Interviewer: A tryptophan beside an arginine marks one end of the site on our target, a DUF4254 domain-containing protein. The target's sequence is: MNPTNATSGNDELEAAVSHLWREYEQAPFPAGLRGAERADIDLVLLDADIAGCVSTWLSRGGSLDDWRRGVLHRRITDLDRILPVLGAMDDAPYWQRLHRLSCLVSGVDPRPTK

The starting minibinder, 91 residues long, is: MKKIELKGRVIEQIILNPNPKIGTIKIILKLYPADDPDGPYTIIVFWYDEETGEIEFETASNIEEEEFEEFYEENYDLIMEAIREAIEELQ

In silico complex, binder last:
């Protein structure tokens, strides 16, 4: 008997995103990276674009328009470019959480870091 | 969050991210075109200094520089009012 099996998929995604979003909200932006770029990508804008899309997805109950999905796809590519070049002082977990959030919301497989 | 209509754009959301260790708040202002609520957003980022009460502009995205300058100048007081209201609600 497995009564919860059939109704949980979408709720599980929304719960996972909400959990990571709460962690994002509580994690300060790395202060040393204000005005910084990595791989020619402005880190404050990278952060803000992703946060803007994820927060909209949550407010809409798990949906996004195509334009914002396009932003997330581009920013996933940007995250893939910066993650290998982050230094010890760049707070890699902060950016890894943003990467996970972007992939979950956009429906992109997070395997690029395998 | 209440929707605030500015010339040609609407503030959709203000995201606040405090750093209590250094006394700052990162402010992400999200706006959409007034004639297309599902259209491309504009992002404006500010920093609030809790010690001085100052709001410092950082950058803007998805808006042409000349258009941003006109928009920001025309709506400065309303933008600052919206940010300060959001900070008050955080507390």
């Amino acid at each position: 008997m497995n009564p919860t099996n059939a109704t949980s998929g979408n709720d599980e995604l929304e719960a996972a995103v909400s959990h990571l979003w709460r962690e994002y909200e509580q994690a300060p932006f790395p202060a040393g990276l204000r005005g910084a770029e990595r791989a020619d990508i402005d880190l404050v804008l990278l952060d803000a674009d992703i946060a803007g899309c994820v927060s909209t997805w949550l407010s809409r109950g798990g949906s996004l328009d195509d334009w914002r999905r396009g932003v997330l796809h581009r920013r996933i590519t940007d995250l893939d470019r910066i993650l290998p070049v982050l230094g010890a002082m760049d707070d890699a977990p902060y950016w890894q959480r943003l990467h996970r959030l972007s992939c979950l919301v956009s429906g992109v497989d997070p395997r690029p870091t395998k | 969050m209440k929707k605030i209509e500015l010339k040609g754009r609407v503030i959709e959301q203000i995201i606040l991210n405090p750093n209590p260790k250094i006394g700052t708040i990162k402010i992400i202002l999200k706006l959409y075109p007034a004639d297309d609520p599902d259209g491309p957003y504009t992002i404006i980022v500010f920093w609030y200094d809790e010690e001085t009460g100052e709001i410092e502009f950082e950058t803007a995205s998805n808006i042409e520089e000349e258009e941003f300058e006109e928009f920001y100048e025309e709506n400065y007081d309303l933008i600052m009012e919206a940010i300060r209201e959001a900070i008050e609600e955080l507390q």

How do they meet?

Designer: Four binder strands and the loops between them face a mostly helical surface. All the structures and binding outcomes here are computed, and none is measured. Each design makes one mutation in the binder and is compared with the reference, the best design so far.

Interviewer: In the first strand, N17 hydrogen-bonds to the target backbone at E25, A27 and F29. If we swap in N17T, does the binder hold on any differently?

Designer: Yes, it is predicted to hold on better, and this becomes the reference. Threonine only grazes target Y24, E25, A27 and P28, so the contacts don't explain the gain. Its branched side chain may simply suit a strand better.

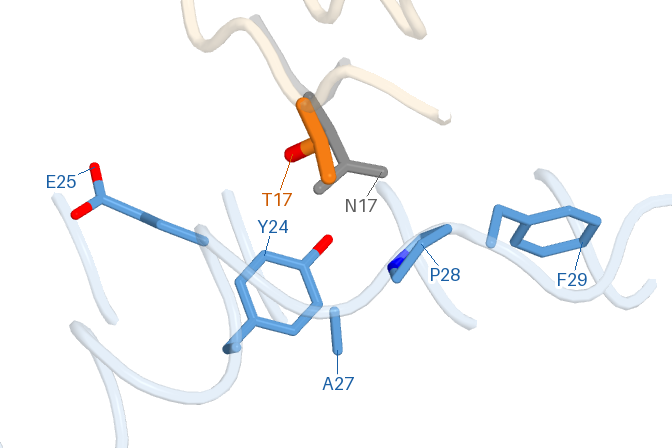
N17T near target Y24, E25, A27, P28 and F29, with the old side chain gray, the new one orange and target residues blue. Here and below, any dashes link polar atoms that lie close in one sampled model; the discussion ignores those that don't recur across predictions.

Interviewer: Suppose T17W replaces that lightly touching threonine. What happens to binding?

Designer: It would probably weaken a great deal, so T17 stays. Tryptophan rests against target Y24 and E25 and hydrogen-bonds to the E25 backbone. Despite those contacts, its bulk may be hard to accommodate here.

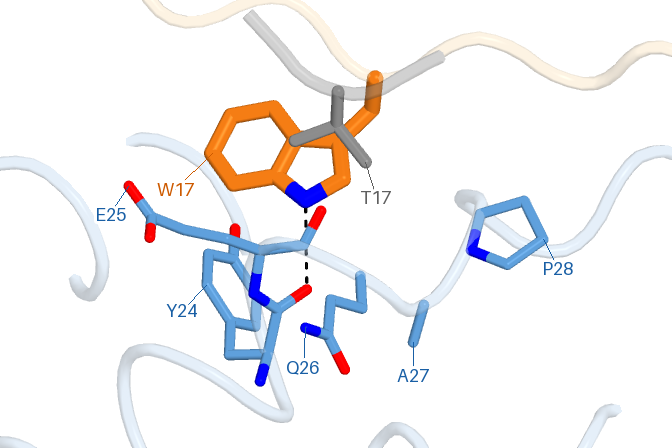
T17W beside target Y24, E25, Q26, A27 and P28.

Interviewer: E58, in the fourth strand, forms a salt bridge with target R34. Would E58Y hurt how the binder sticks?

Designer: No, likely no real effect, and E58 is kept. Tyrosine lies against target G35 and V44, with hydrogen bonds to D42 and the G35 backbone. These may offset the lost charge pair.

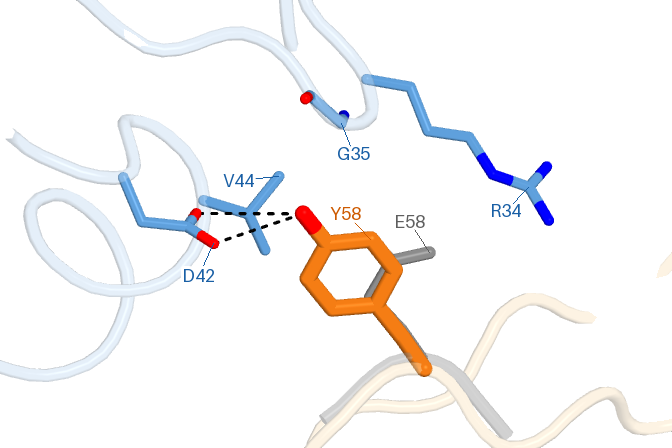
E58Y with target R34, G35, D42 and V44.

Interviewer: I43, in the third strand, sits against target A48. Is I43Y harmful or helpful?

Designer: Very harmful, the prediction says. Tyrosine meets target D49 and G52 instead, while binder Y41 loses its hydrogen bonds to target D49 and its contact with C53. The larger ring probably crowds its neighbour.

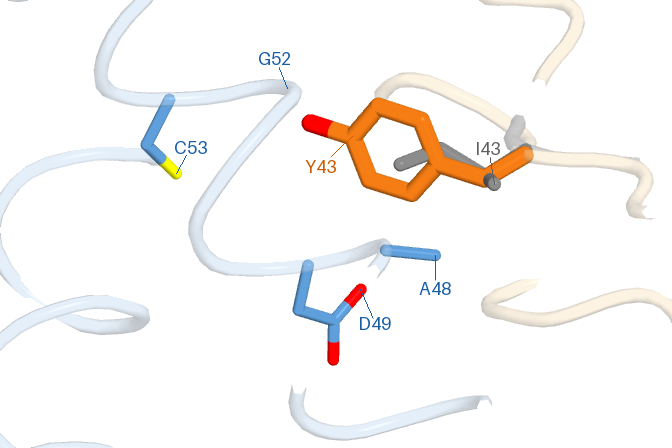
I43Y with target A48, D49, G52 and C53.

Interviewer: K30, in the second strand, touches target G52 and hydrogen-bonds to its backbone, as well as to S55 and T56. Would you expect K30N to help the binder engage?

Designer: Yes, it is expected to help, and N30 joins the reference. Asparagine keeps the contacts with target G52 and T56. Binder E12 gains a salt bridge to target R60, and binder Q13 adds contacts with target S55 and S59, though some loop contacts with target W67 and R68 go. A shorter, neutral side chain may let the first strand settle closer.

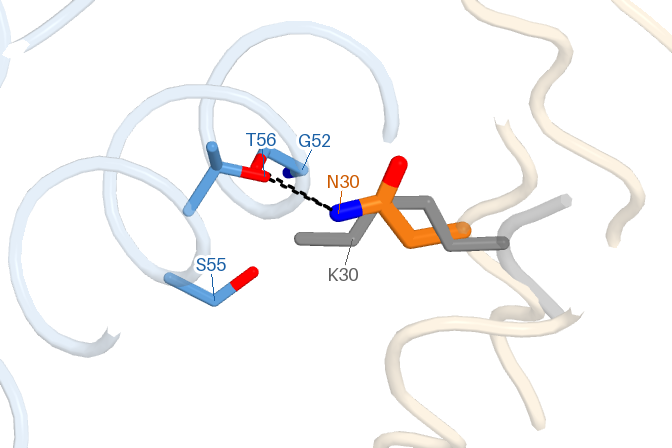
K30N facing target G52, S55 and T56.

Interviewer: Loop residue Y41 hydrogen-bonds to target D49 and nestles among C53, W67, R68 and V71. Will the target be bound less tightly after Y41R?

Designer: Yes, less tightly, as modelled. Arginine still touches target W67 and R68, but brings positive charge close to R60 and R68, which likely repel it. Binder Q13, T17 and N30 also lose hydrogen bonds.

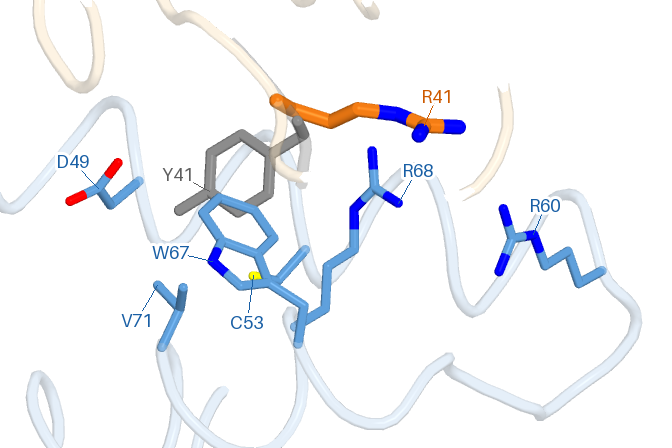
Y41R among target D49, C53, R60, W67, R68 and V71.

Interviewer: T59, in the fourth strand, leans on target L45. Does swapping in T59P change the binder's hold?

Designer: Not really; the predicted hold is much as before, and T59 stays. Proline only skims target L45, and binder Y41 loses a hydrogen bond to target D49. Binder N62 picks one up there and binder W47 reaches target V44, perhaps compensating.

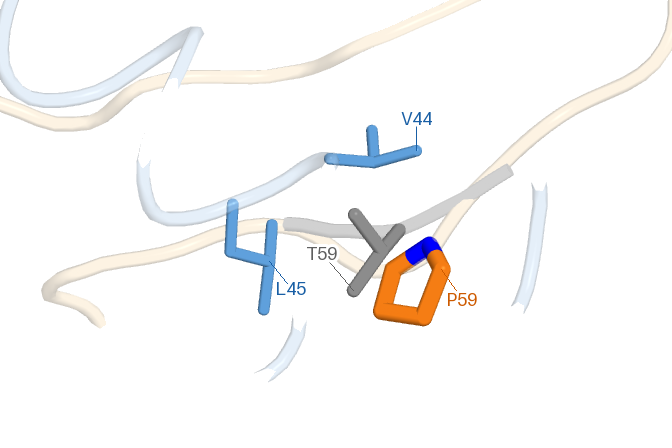
T59P next to target V44 and L45.

Interviewer: L16, in the first strand, hardly reaches target E25. Suppose we introduce L16V?

Designer: Probably little change in binding, so the reference stands. Valine is just as marginal against target E25, which suggests this side chain contributes little to the interface.

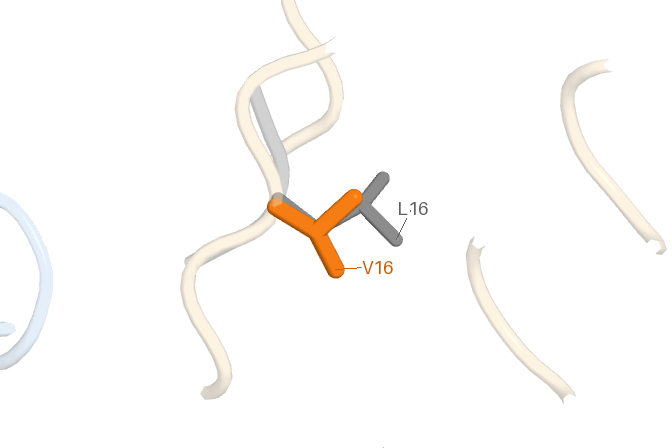
L16V, with no target residue near enough to be drawn.

Interviewer: On the same strand, Q13 touches target S55 and hydrogen-bonds to its side chain, its backbone and S59. Would Q13D hurt binding?

Designer: No, it's actually predicted to help, and D13 is carried forward. Aspartate still touches target S55 and bonds to its side chain, while binder E12 now rests on target T56 and binder Y41 on target G52. Some hydrogen bonding is lost, so the benefit may come from a closer fit, or from negative charge on this arginine-bearing side of the site.

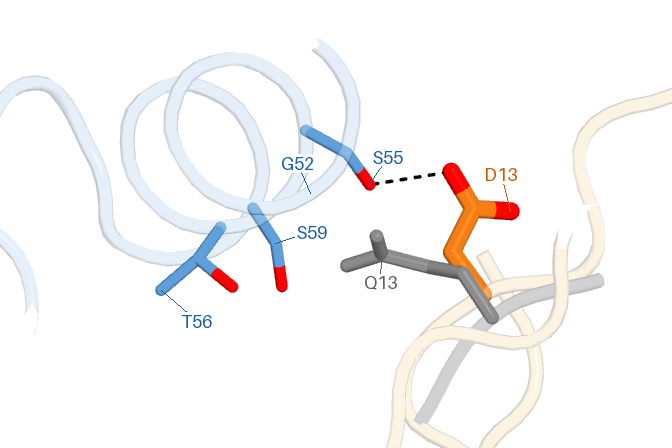
Q13D with target G52, S55, T56 and S59.

Interviewer: The backbone of loop residue P37 hydrogen-bonds to target R60 and R68. Is P37Y harmful or helpful?

Designer: Neither, going by the prediction, so P37 remains. Tyrosine keeps the backbone bond to target R60 and lies against that arginine, while the backbone of binder D38 takes up target R68. It looks like an even trade.

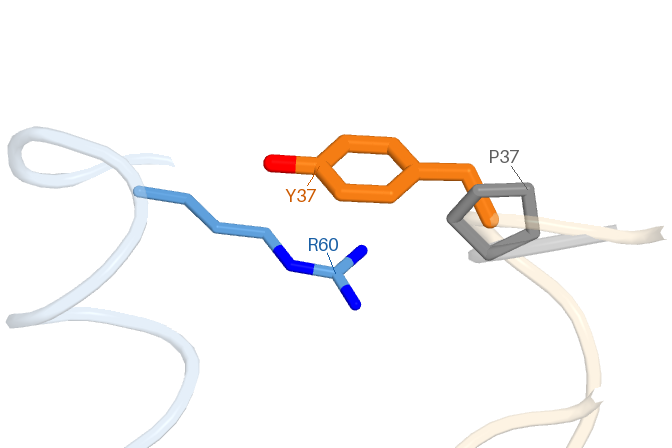
P37Y beside target R60.

Interviewer: Y41 now hydrogen-bonds to the backbone of target D49 and touches G52, C53, W67, R68 and V71. Would you expect Y41F to help engagement?

Designer: No, computed engagement seems unaffected, and tyrosine stays. Phenylalanine keeps the contacts with target C53, W67, R68 and V71, so the hydroxyl and its hydrogen bond appear dispensable.

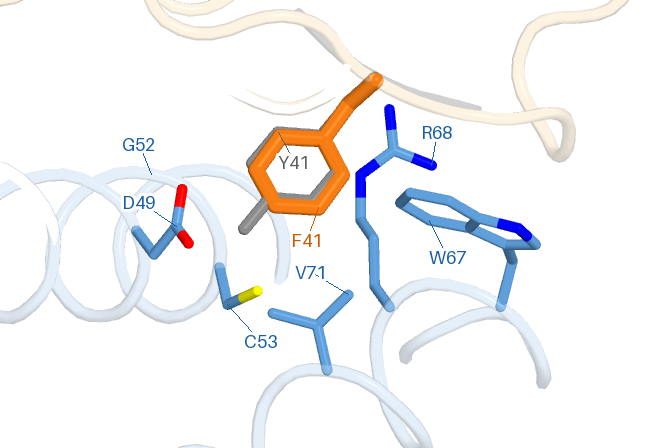
Y41F among target D49, G52, C53, W67, R68 and V71.

Interviewer: Next door, P40 rests on target W67, the tryptophan at the end of the site. Will the target be bound less tightly after P40M?

Designer: No, about equally tightly in the model, and P40 is retained. Methionine touches target W67 and V71, but binder Y41 loses its own contact with that tryptophan, so the changes may cancel.

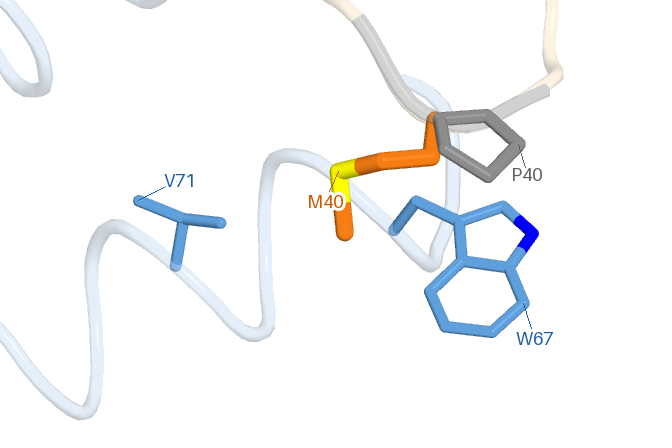
P40M with target W67 and V71.

Interviewer: I15, in the first strand, fits against target W21 and A51. If we swap in I15Y, does the binder hold on differently?

Designer: Yes, its predicted hold is far weaker. Tyrosine still meets target W21, but leaves A51 to touch and hydrogen-bond with S55. This spot probably needs a compact nonpolar group, and a long ring with a polar tip fits poorly.

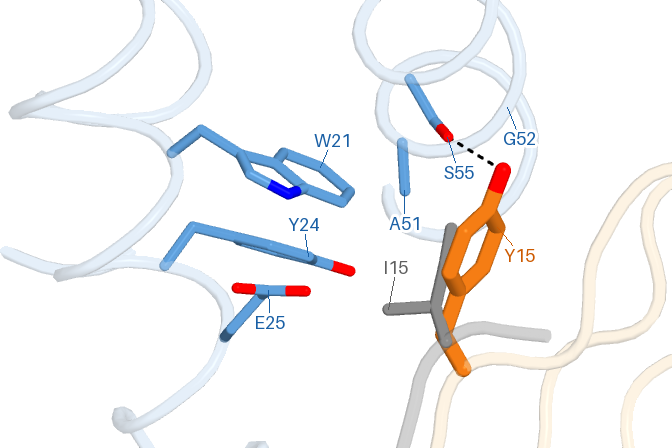
I15Y near target W21, Y24, A51 and S55.

Interviewer: E12, also in the first strand, touches target T56, hydrogen-bonds to it and S59, and pairs with R60. Suppose E12I is introduced. What happens?

Designer: Binding would likely weaken. Isoleucine makes no lasting contact with the target, and binder Y41 slips away from target G52. Losing the carboxylate is the probable cause, since a hydrocarbon can supply neither the hydrogen bonds nor the salt bridge.

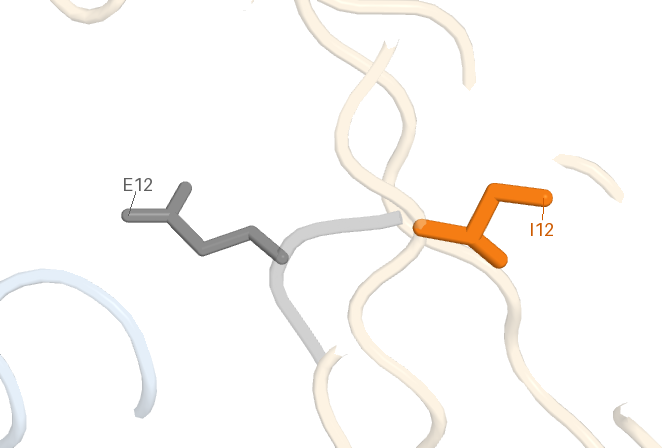
E12I, with the old binder laid onto the new pose and no target residue close enough to be drawn.

Interviewer: Back to Y41, whose ring sits among target G52, C53, W67, R68 and V71. Would Y41D hurt how the binder sticks?

Designer: No, no real effect is predicted, and the reference is unchanged. Aspartate gives up most of the ring's contacts, but touches target W67 and forms a salt bridge with R68. That attraction may make up for the lost packing.

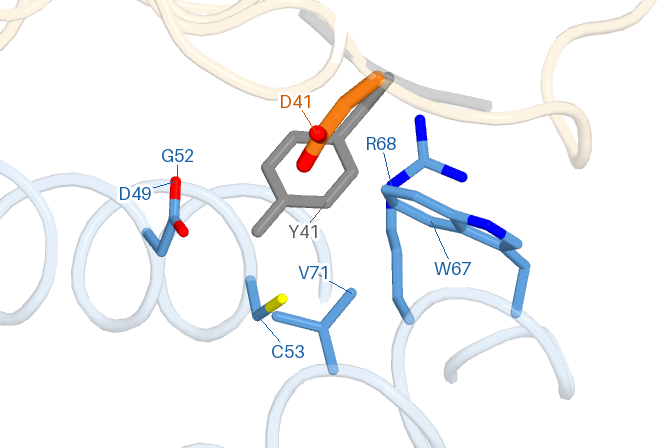
Y41D among target D49, G52, C53, W67, R68 and V71.

Interviewer: P37 still offers its backbone to target R60 and R68. Is P37E harmful or helpful?

Designer: Apparently neither, as computed, so proline stays. Glutamate makes the same backbone bonds and adds no salt bridge. As with tyrosine, the main chain seems to do the work here.

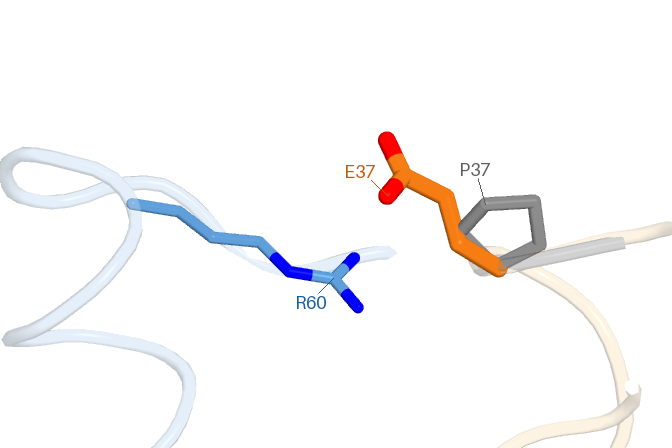
P37E beside target R60.

Interviewer: With D13 in the binder, and Y41 bonded to the target's D49 backbone and lying against W67 and R68, would you expect Y41R to help?

Designer: No, it is predicted to hinder engagement here too. Arginine again touches target W67 and R68, with its charge near R60 and R68. Binder E12 loses target T56, and binder N30 no longer rests on target G52. Since phenylalanine and aspartate are both tolerated, repulsion is a likelier cause than loss of the ring alone.

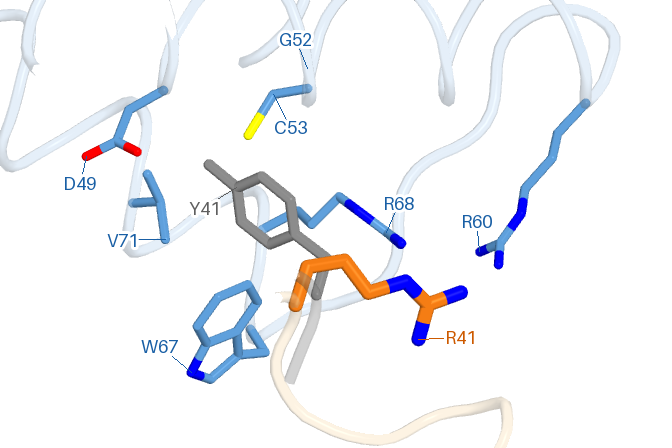
Y41R with target D49, G52, C53, R60, W67, R68 and V71.

Interviewer: And P40, against target W67: will binding be less tight after P40V?

Designer: No, it is modelled as about equally tight, so the reference holds. Valine rests on the same tryptophan, presumably offering a similar small nonpolar surface.

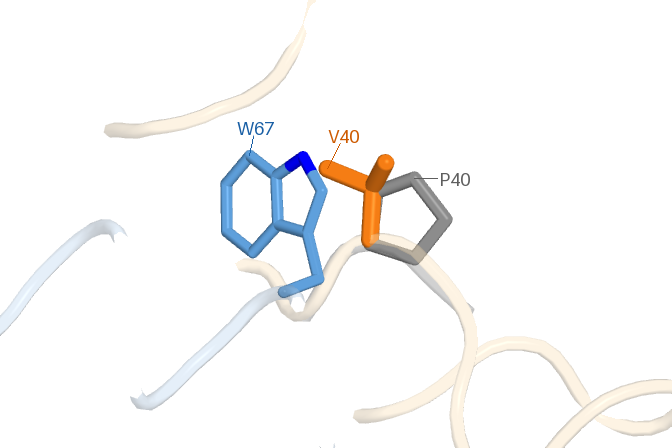
P40V against target W67.

Interviewer: If P40K puts a lysine at that contact with target W67, is the hold any different?

Designer: Not really; it is predicted to be about the same, and P40 stays. Lysine also lies against target W67, probably through its hydrocarbon stem. With methionine and valine, that suggests an undemanding contact.

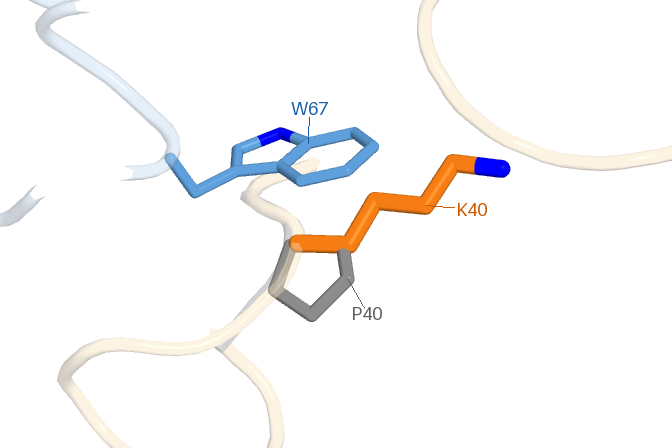
P40K against target W67.

Interviewer: Which design ranks highest overall?

Designer: N17T/K30N/Q13D, which is predicted to bind far better than the start, with a confidently modelled interface. Its sequence is: MKKIELKGRVIEDIILTPNPKIGTIKIILNLYPADDPDGPYTIIVFWYDEETGEIEFETASNIEEEEFEEFYEENYDLIMEAIREAIEELQ

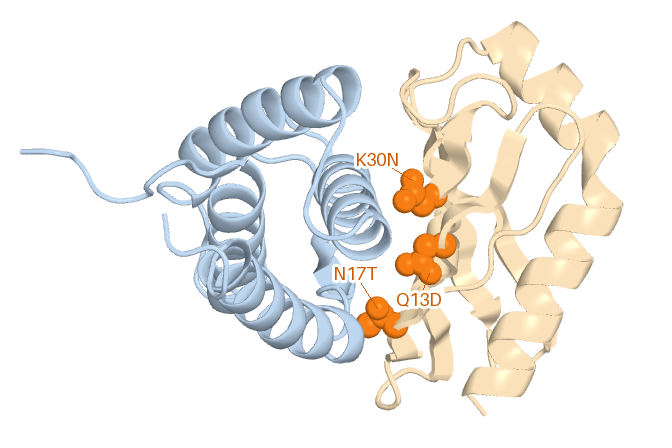
The whole final complex, with the target pale blue, the binder pale orange and the side chains of N17T/K30N/Q13D as orange spheres.

Interviewer: So what does this target want from a binder?

Designer: The predictions favor compact nonpolar side chains at binder positions 15 and 43, with isoleucine against target W21 and A51 at the first and A48 at the second. Along the target helix bearing G52, S55, T56 and R60, they favor acidic or short polar groups: binder E12, D13 and N30. At binder position 17, threonine ranks above asparagine.

Binder K26 also pairs with target D47 and hydrogen-bonds to Y24 and Y94, and binder W47 lies against target F29 and R34, though no mutation tests their importance. Binder positions 16, 37, 40, 58 and 59 tolerate the substitutions tried without clear gain, and position 41 accepts tyrosine, phenylalanine or aspartate.

The predictions argue most strongly against large aromatic rings at binder positions 15, 17 and 43, even where they make new contacts. They also disfavor trading the acid at 12 for a nonpolar group, and placing positive charge at 41, beside the target's R60 and R68.